# Shaping an antibody against a helix-turn-helix protein

The target, an HTH cro/C1-type domain-containing protein from Paenibacillaceae: MHIGRCLLPEILKELNWTQQDLADKTGISRSHIADICRKRYVTMSLPTALKVAFATGRPVESLYEIFYDEEESR

The starting antibody Fv: VH: EVQLVESGAEVVKPGASVKMSCKASGYISSNSISHWIKQTPGQGLEWIGAILPIVDLTSYTQKFKVKATLTSDKSSSTAYMQLSSLTSEDSAVYFCARSNVFRPPFIRYWGQGTSVTVSS VL: DIVMTQSPASLTVSLGQRATISCRASKSLSLSSKNELHWYQQRPGQPPKLLIYLASNLASGVPARFNGSGSGTDFTLNIHPVEEEDAATYYCQHSRYFPLTFGSGTKLEIK

In silico complex, binder last:
Amino acid sequence: MHIGRCLLPEILKELNWTQQDLADKTGISRSHIADICRKRYVTMSLPTALKVAFATGRPVESLYEIFYDEEESR
Amino acid sequence: EVQLVESGAEVVKPGASVKMSCKASGYISSNSISHWIKQTPGQGLEWIGAILPIVDLTSYTQKFKVKATLTSDKSSSTAYMQLSSLTSEDSAVYFCARSNVFRPPFIRYWGQGTSVTVSS
Amino acid sequence: DIVMTQSPASLTVSLGQRATISCRASKSLSLSSKNELHWYQQRPGQPPKLLIYLASNLASGVPARFNGSGSGTDFTLNIHPVEEEDAATYYCQHSRYFPLTFGSGTKLEIK
């Protein structure tokens, strides 16, 4: 299993939220959220992931693309 | 095995406040979201709000933003809800509940309910 | 906020027959290829109990006579064959985002 790109831009679009809306709900600076959205292959810290997951109502694992090895997918 | 044990029934006068508790027995993951749900006879279930203690975030239904305050004590695995400025409309059974932040918020664990009666 | 409309408000079903309960959401509950709709059973004097999660998955210990189906905005709970212990109130709940909201409930009586 390996982690692909961050899906936060797609999540915000689906929720019809701005980056500022997420900043307000999480206490994370808007500039940090913009950075997360732009640097799609950089992981976020566990505390940040928990805040984003709680605010969006999504599982933490849904914040990134997840690829399973062929052996794991069988 | 996880069990949620809520504090006992409350009978209070209008204008008072109450603070109820919900303690988990057994092992509780730090990724647990604590929820509070109001039930009145004939009105069904209303979600009041939730708290994720590990990151100190809360979320409330707008109706309850002024009425309810959610807090927690991580060291004792206890969630609290305070209801303020009580009226007869606040007479209800209040459930605490838990979900996992790593999964969609469906609720597997429910407390037994705390009955609050507001009488003059 | 997502409004959950549940029907009927009550129904009476003969033992061994089919009970059908519907739940409609004001917005699609499909999120990341999952339908974030859950069903609860509440017997008198008890807390709610998780029955079905993610539209169609039976919770642990729930009999196979319970079946959830639907997608998007329209969901159905079927109970067949109905047993005496199924007399309860049933609620749907979405988990798309906060605030979570519940349907108004359906009281099932057995005749």

The site is mostly helical. Target Leu50 and Phe54 offer hydrophobic surface, a loop runs from Gly57 through Arg58 to Pro59, and Glu14 and Glu61 carry negative charge. Antibody residues are marked heavy or light and numbered sequentially along each chain. All structures and binding outcomes here are computed, not measured.

## Heavy leucine 52 to lysine, heavy isoleucine 54 to valine, light arginine 96 to leucine

Heavy Leu52 rests on target Phe54, heavy Ile54 on target Leu50, and light Arg96 forms a salt bridge with target Glu14. Do these changes raise affinity, lower it or leave it alone?

Predicted affinity falls sharply, and no reliable complex emerges. Placing a charge against an aromatic ring and removing a salt bridge could both be costly.

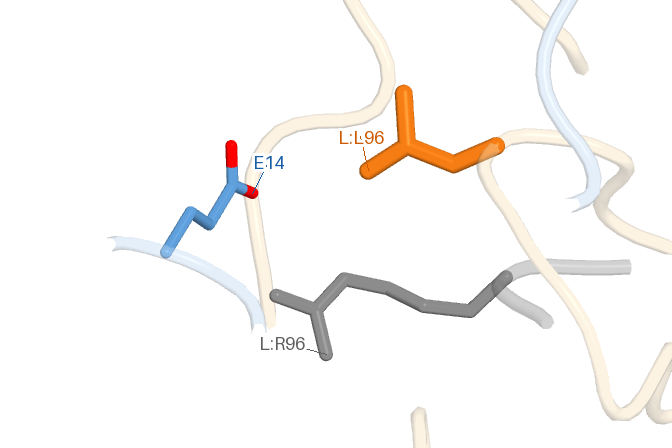
Light arginine 96 to leucine near target Glu14, with the old side chain gray, the new one orange and the target blue. The close-ups each come from a single predicted structure, whose polar contacts are dashed; the text goes by what most predictions agree on, which may be fewer bonds.

## Heavy leucine 52 to proline, light tyrosine 97 to aspartate, light phenylalanine 98 to methionine

Heavy Leu52 and light Phe98 both touch target Phe54, while light Tyr97 lies against target Leu15. Does this variant bind more or less avidly than the running best?

Less avidly, by prediction. Proline and aspartate keep the old partners, but methionine touches target Gly57 instead of Phe54. Thinner cover on that ring may contribute.

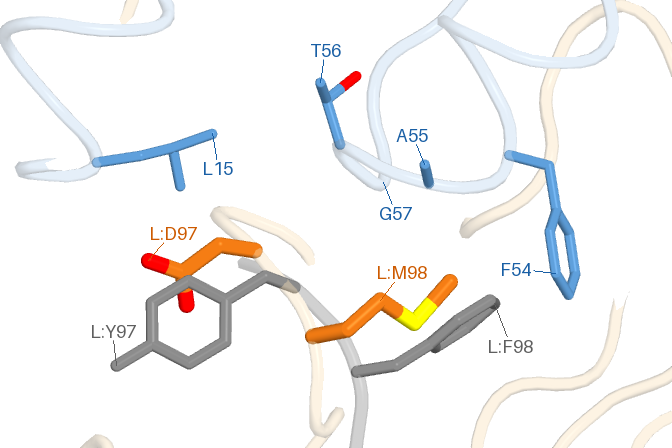
Light phenylalanine 98 to methionine and tyrosine 97 to aspartate, with target Leu15, Phe54 and Gly57.

## Heavy leucine 52 to phenylalanine, light glutamate 36 to arginine, light arginine 96 to tyrosine

Heavy Leu52 touches target Phe54, light Glu36 has no steady partner, and light Arg96 pairs with target Glu14. Is binding unchanged?

No, predicted binding goes up, and this becomes the running best. Heavy Phe52 spans target Leu50 and Phe54, light Arg36 forms a salt bridge with target Glu61, and light Tyr96 packs against Glu14 and hydrogen bonds to it. Broader packing and complementary charge both plausibly help, though their shares cannot be separated.

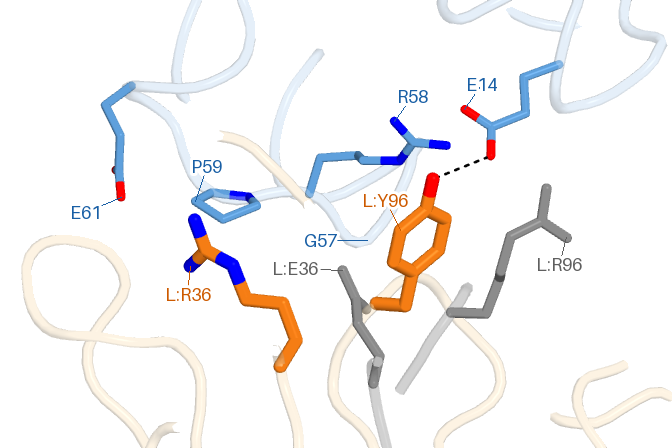
Light arginine 96 to tyrosine and glutamate 36 to arginine, with target Glu14, Arg58 and Glu61.

## Light phenylalanine 98 to leucine

Light Phe98 lies against target Phe54 and Gly57. Would you call leucine enhancing, reducing or neutral?

It reduces predicted affinity. Leucine keeps Gly57 but loses Phe54, as methionine did, which suggests that the aromatic ring supplies the reach and shape needed here.

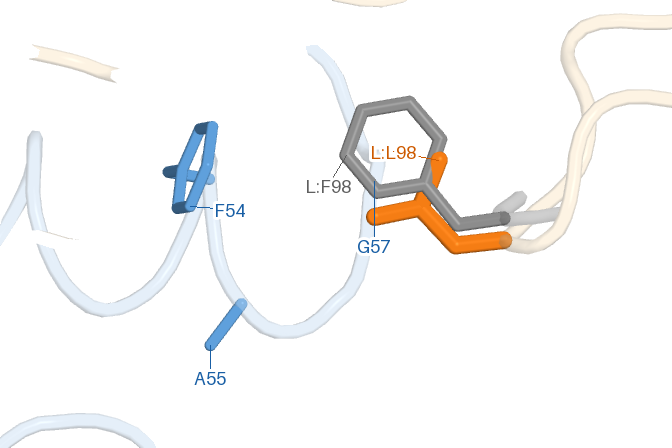
Light phenylalanine 98 to leucine, with target Phe54, Ala55 and Gly57.

## Heavy alanine 50 to phenylalanine, light leucine 31 to aspartate, light tyrosine 96 to glutamate

Heavy Ala50 touches target Phe54, light Leu31 covers target Arg58 and Pro59, and light Tyr96 bonds to target Glu14. Is the grip tighter or looser?

Far looser, the prediction says, with no dependable placement of the antibody. The new ring may crowd Phe54, and glutamate may repel Glu14.

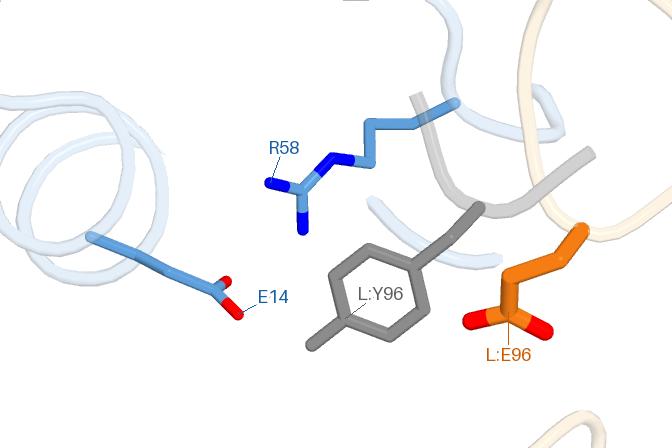
Light tyrosine 96 to glutamate, with target Glu14 and Arg58.

## Heavy leucine 57 to isoleucine

Heavy Leu57 touches target Thr26, Lys51 and Phe54. Does its isomer leave binding as it is?

No, predicted binding drops steeply. The antibody shifts, and isoleucine keeps only Phe54. Isoleucine branches at the beta carbon, next to the backbone, and probably cannot fill the same space.

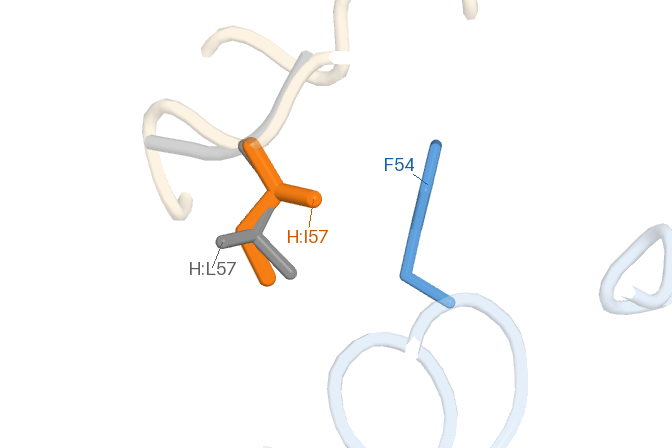
Heavy leucine 57 to isoleucine beside target Phe54, with the old binder laid onto the new pose.

## Light tyrosine 96 to tryptophan

Light Tyr96 both packs against target Glu14 and hydrogen bonds to it. How would you classify tryptophan?

As affinity-reducing, in the prediction. It only grazes target Glu14 and residues 56 to 58. The larger ring apparently cannot reproduce tyrosine's fit or the bond from its hydroxyl.

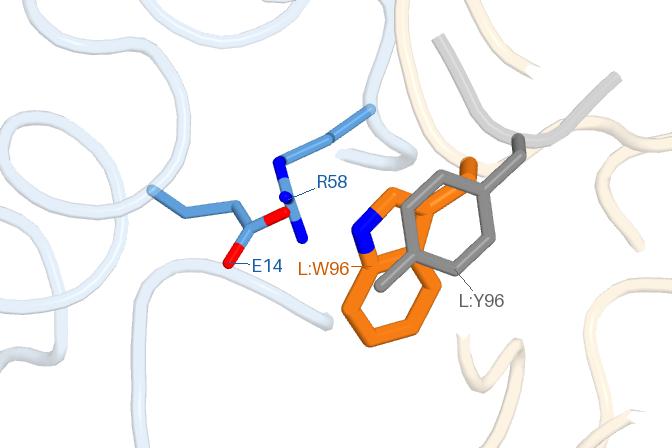
Light tyrosine 96 to tryptophan, with target Glu14 and Arg58.

## Heavy leucine 57 to isoleucine, light serine 32 to aspartate, light tyrosine 96 to arginine

Heavy Leu57 spans its three partners, light Ser32 brushes target Ser62, and light Tyr96 holds target Glu14. More avid or less?

Much less, as modelled. Isoleucine misses target Thr26, and aspartate finds no steady partner. Arginine pairs with Glu14 but sits near the positive target Arg58, while light Lys27 loses its own bridge to Glu14. The isoleucine, already costly alone, may account for much of this.

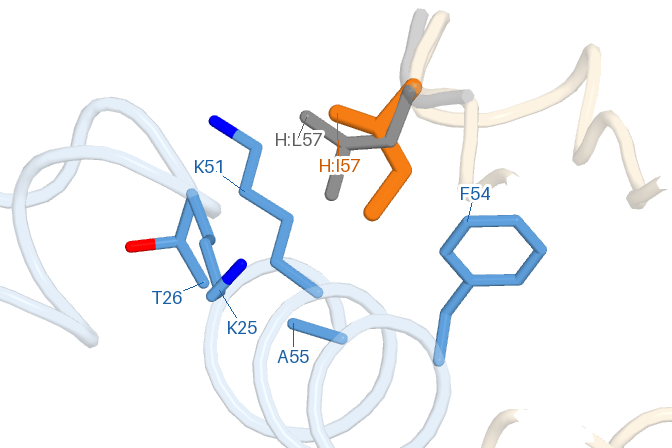
Heavy leucine 57 to isoleucine, with target Thr26, Lys51 and Phe54.

## Heavy leucine 57 to threonine, light tyrosine 96 to asparagine, light phenylalanine 98 to asparagine

Heavy Leu57 and light Phe98 share target Phe54, and light Tyr96 engages target Glu14. Does binding hold steady with smaller, polar side chains?

No, it is predicted to fall a long way. Threonine retains only Phe54, and light Asn96 makes just glancing contacts. Light Asn98 hydrogen bonds to the backbone of Phe54, seemingly too little to repay the lost packing.

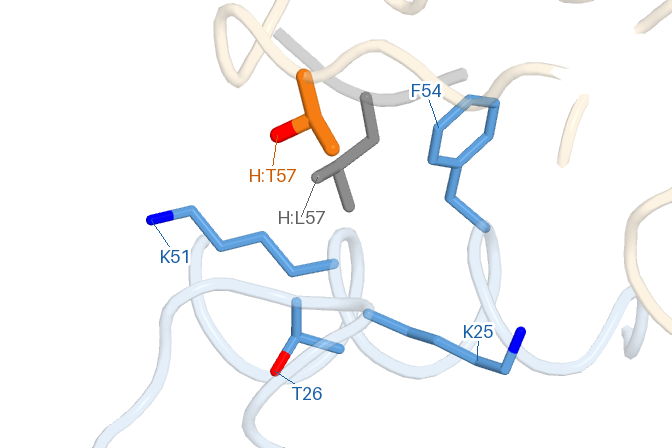
Heavy leucine 57 to threonine, with target Thr26, Lys51 and Phe54.

## Heavy valine 55 to phenylalanine

Heavy Val55 sits on target Leu50 and Lys51. Is phenylalanine enhancing, reducing or neutral?

It enhances predicted affinity and joins the running best. The ring keeps both partners and reaches target Pro47, probably burying more hydrophobic surface. Elsewhere, light Phe98 gains a backbone-to-backbone hydrogen bond with target Thr56.

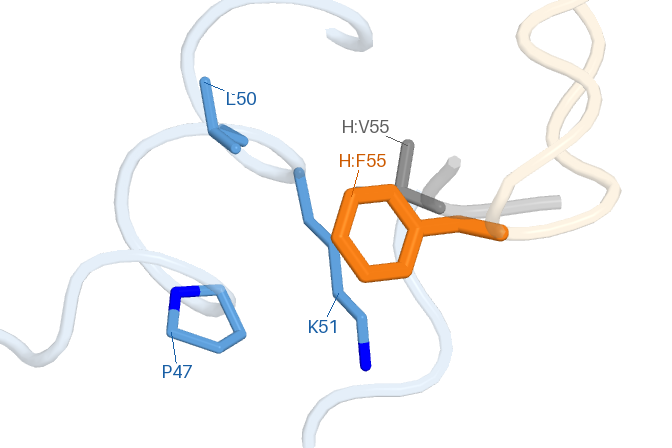
Heavy valine 55 to phenylalanine, with target Pro47, Leu50 and Lys51.

## Heavy alanine 50 to valine

Heavy Ala50 presses its methyl group against target Phe54. Does valine bind more avidly, or less?

Less avidly, according to the model. Valine still touches Phe54, but the antibody shifts: heavy Ile33 loses that ring, and heavy Leu57 leaves target Thr26 and Lys51. New contacts with target Tyr68 and Glu72 do not compensate. There seems to be little spare room here.

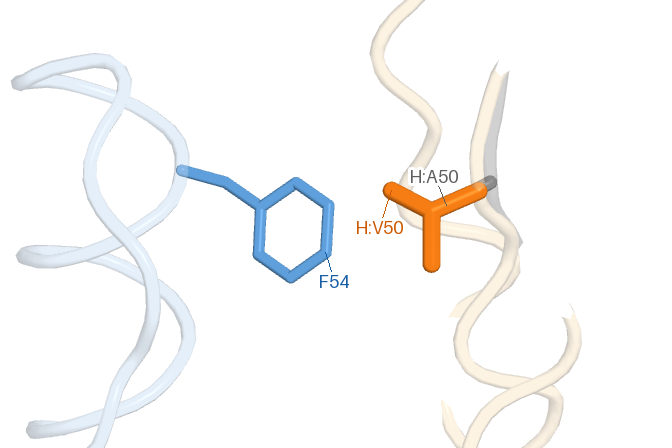
Heavy alanine 50 to valine beside target Phe54, with the old binder laid onto the new pose.

## Heavy isoleucine 33 to methionine, heavy leucine 57 to methionine, light leucine 31 to tyrosine

Heavy Ile33 and Leu57 both meet target Phe54, and light Leu31 covers target Arg58, Pro59 and Ser62. Does binding stay the same?

No, predicted binding is much weaker. Both methionines keep the old contacts, heavy Met57 adds target Ala55, and tyrosine hydrogen bonds to Arg58 and the Ser62 backbone. However, the bridge to target Glu61 and the backbone bond to target Thr56 disappear. Those distant losses may outweigh the local gains.

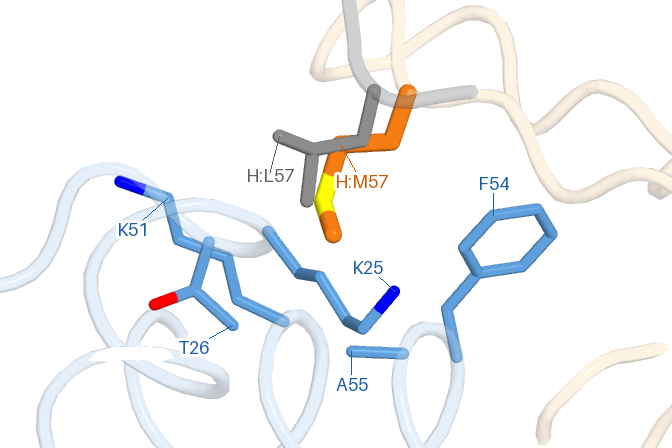
Heavy leucine 57 to methionine, with target Thr26, Lys51, Phe54 and Ala55.

## Heavy leucine 57 to isoleucine, heavy phenylalanine 102 to tyrosine, light serine 32 to phenylalanine

Heavy Leu57 has its three partners, heavy Phe102 touches target Leu50 and Val60, and light Ser32 skims target Ser62. Which way does affinity move?

Steeply down, by prediction. Isoleucine again misses target Thr26, and tyrosine loses Val60. Light Phe32 packs against target Glu61 and Ser62, possibly displacing light Arg36, whose salt bridge vanishes.

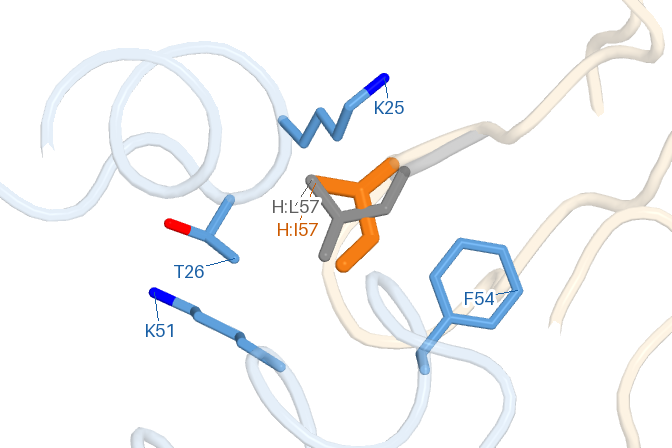
Heavy leucine 57 to isoleucine, with target Thr26, Lys51 and Phe54.

## Heavy phenylalanine 55 to asparagine, light lysine 34 to leucine, light tyrosine 96 to phenylalanine

Heavy Phe55 covers target Pro47, Leu50 and Lys51, light Lys34 has no steady partner, and light Tyr96 bonds to target Glu14. Is this variant more or less avid?

It is predicted to be far less avid, and no trustworthy complex forms. Losing the heavy ring and the tyrosine hydroxyl could weaken two separate anchors at once.

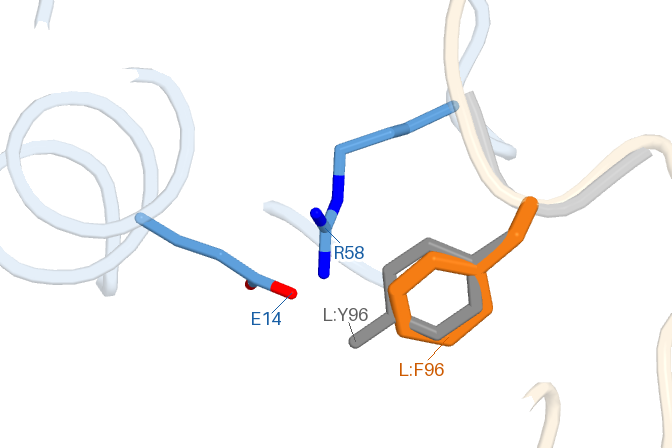
Light tyrosine 96 to phenylalanine near target Glu14 and Arg58, with the variant laid onto the earlier design's pose.

## Heavy serine 30 to proline, heavy valine 101 to isoleucine, light tyrosine 97 to glutamine

Heavy Ser30 makes no steady contact, heavy Val101 touches target Leu50, and light Tyr97 rests on target Leu15. Is binding unaffected?

No, predicted binding improves, and all three changes enter the running best. Isoleucine reaches target Phe54 as well as Leu50. Glutamine packs against target Arg58 and hydrogen bonds to it, while light Leu31 leaves that residue. Proline makes no steady contact. Either new interaction could explain the gain.

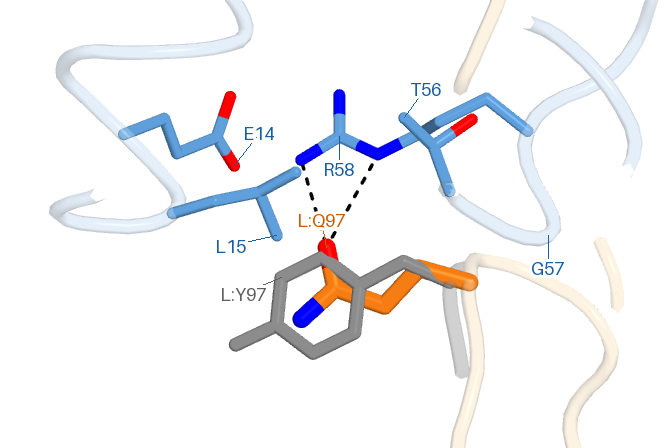
Light tyrosine 97 to glutamine, with target Glu14, Leu15 and Arg58.

## Heavy phenylalanine 102 to leucine, light serine 33 to glycine, light serine 95 to glycine

Heavy Phe102 lies on target Leu50, light Ser33 has no steady partner, and light Ser95 grazes target Gly57. Enhancing, reducing or neutral?

About neutral in the prediction, so the running best stands. Leucine only brushes target Leu50 and Val60, and the glycines leave contacts as they were. These positions may bear little load.

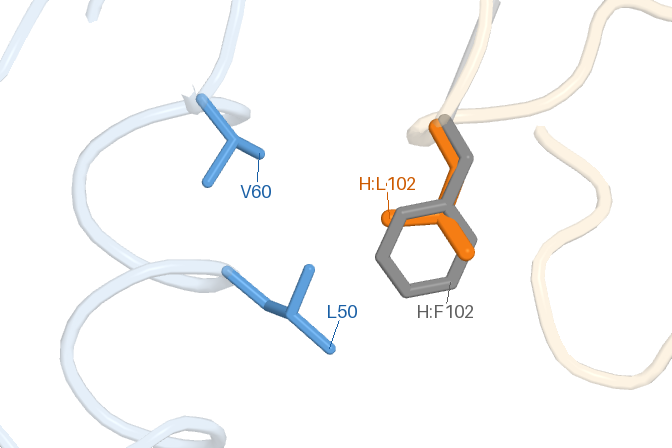
Heavy phenylalanine 102 to leucine, with target Leu50 and Val60.

## Heavy leucine 57 to valine

Heavy Leu57 still spans target Thr26, Lys51 and Phe54. Does valine tighten or loosen the hold?

It loosens the predicted hold. Valine keeps only Phe54, and light Gln97 loses its packing on target Arg58. As with isoleucine and threonine, beta branching seems to limit its reach.

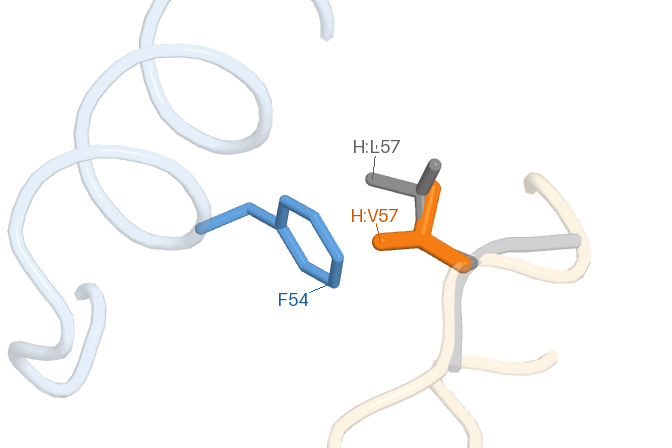
Heavy leucine 57 to valine beside target Phe54, with the old binder laid onto the new pose.

## What this target wants

The best design carries heavy Pro30, Phe52, Phe55 and Ile101 with light Arg36, Tyr96 and Gln97. It is predicted to bind far better than the start, through a confidently modelled interface.

Its sequence: VH: EVQLVESGAEVVKPGASVKMSCKASGYISPNSISHWIKQTPGQGLEWIGAIFPIFDLTSYTQKFKVKATLTSDKSSSTAYMQLSSLTSEDSAVYFCARSNIFRPPFIRYWGQGTSVTVSS VL: DIVMTQSPASLTVSLGQRATISCRASKSLSLSSKNRLHWYQQRPGQPPKLLIYLASNLASGVPARFNGSGSGTDFTLNIHPVEEEDAATYYCQHSYQFPLTFGSGTKLEIK

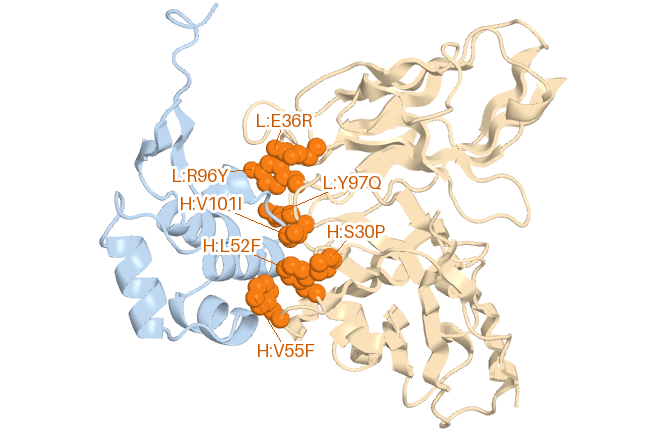
The final complex, with the target pale blue, the binder pale orange and side chains that differ from the start as orange spheres.

The predictions favor a close hydrophobic fit around target Phe54 and Leu50. Single changes give the firmest evidence: a small residue at heavy 50, phenylalanine at heavy 55 and light 98, and leucine at heavy 57. Heavy Ile33 also lines this patch, as do heavy Phe52 and Ile101, whose support comes from combined changes.

Around that core, they favor matched polar partners: light Tyr96 for target Glu14 and, on combined evidence, light Arg36 for target Glu61 and light Gln97 for target Arg58.

They argue against beta branching at heavy 57, added bulk at heavy 50, tryptophan at light 96 and giving up the ring at light 98. They also suggest caution with large light-chain residues near target Ser62, since both such variants lose the salt bridge to Glu61.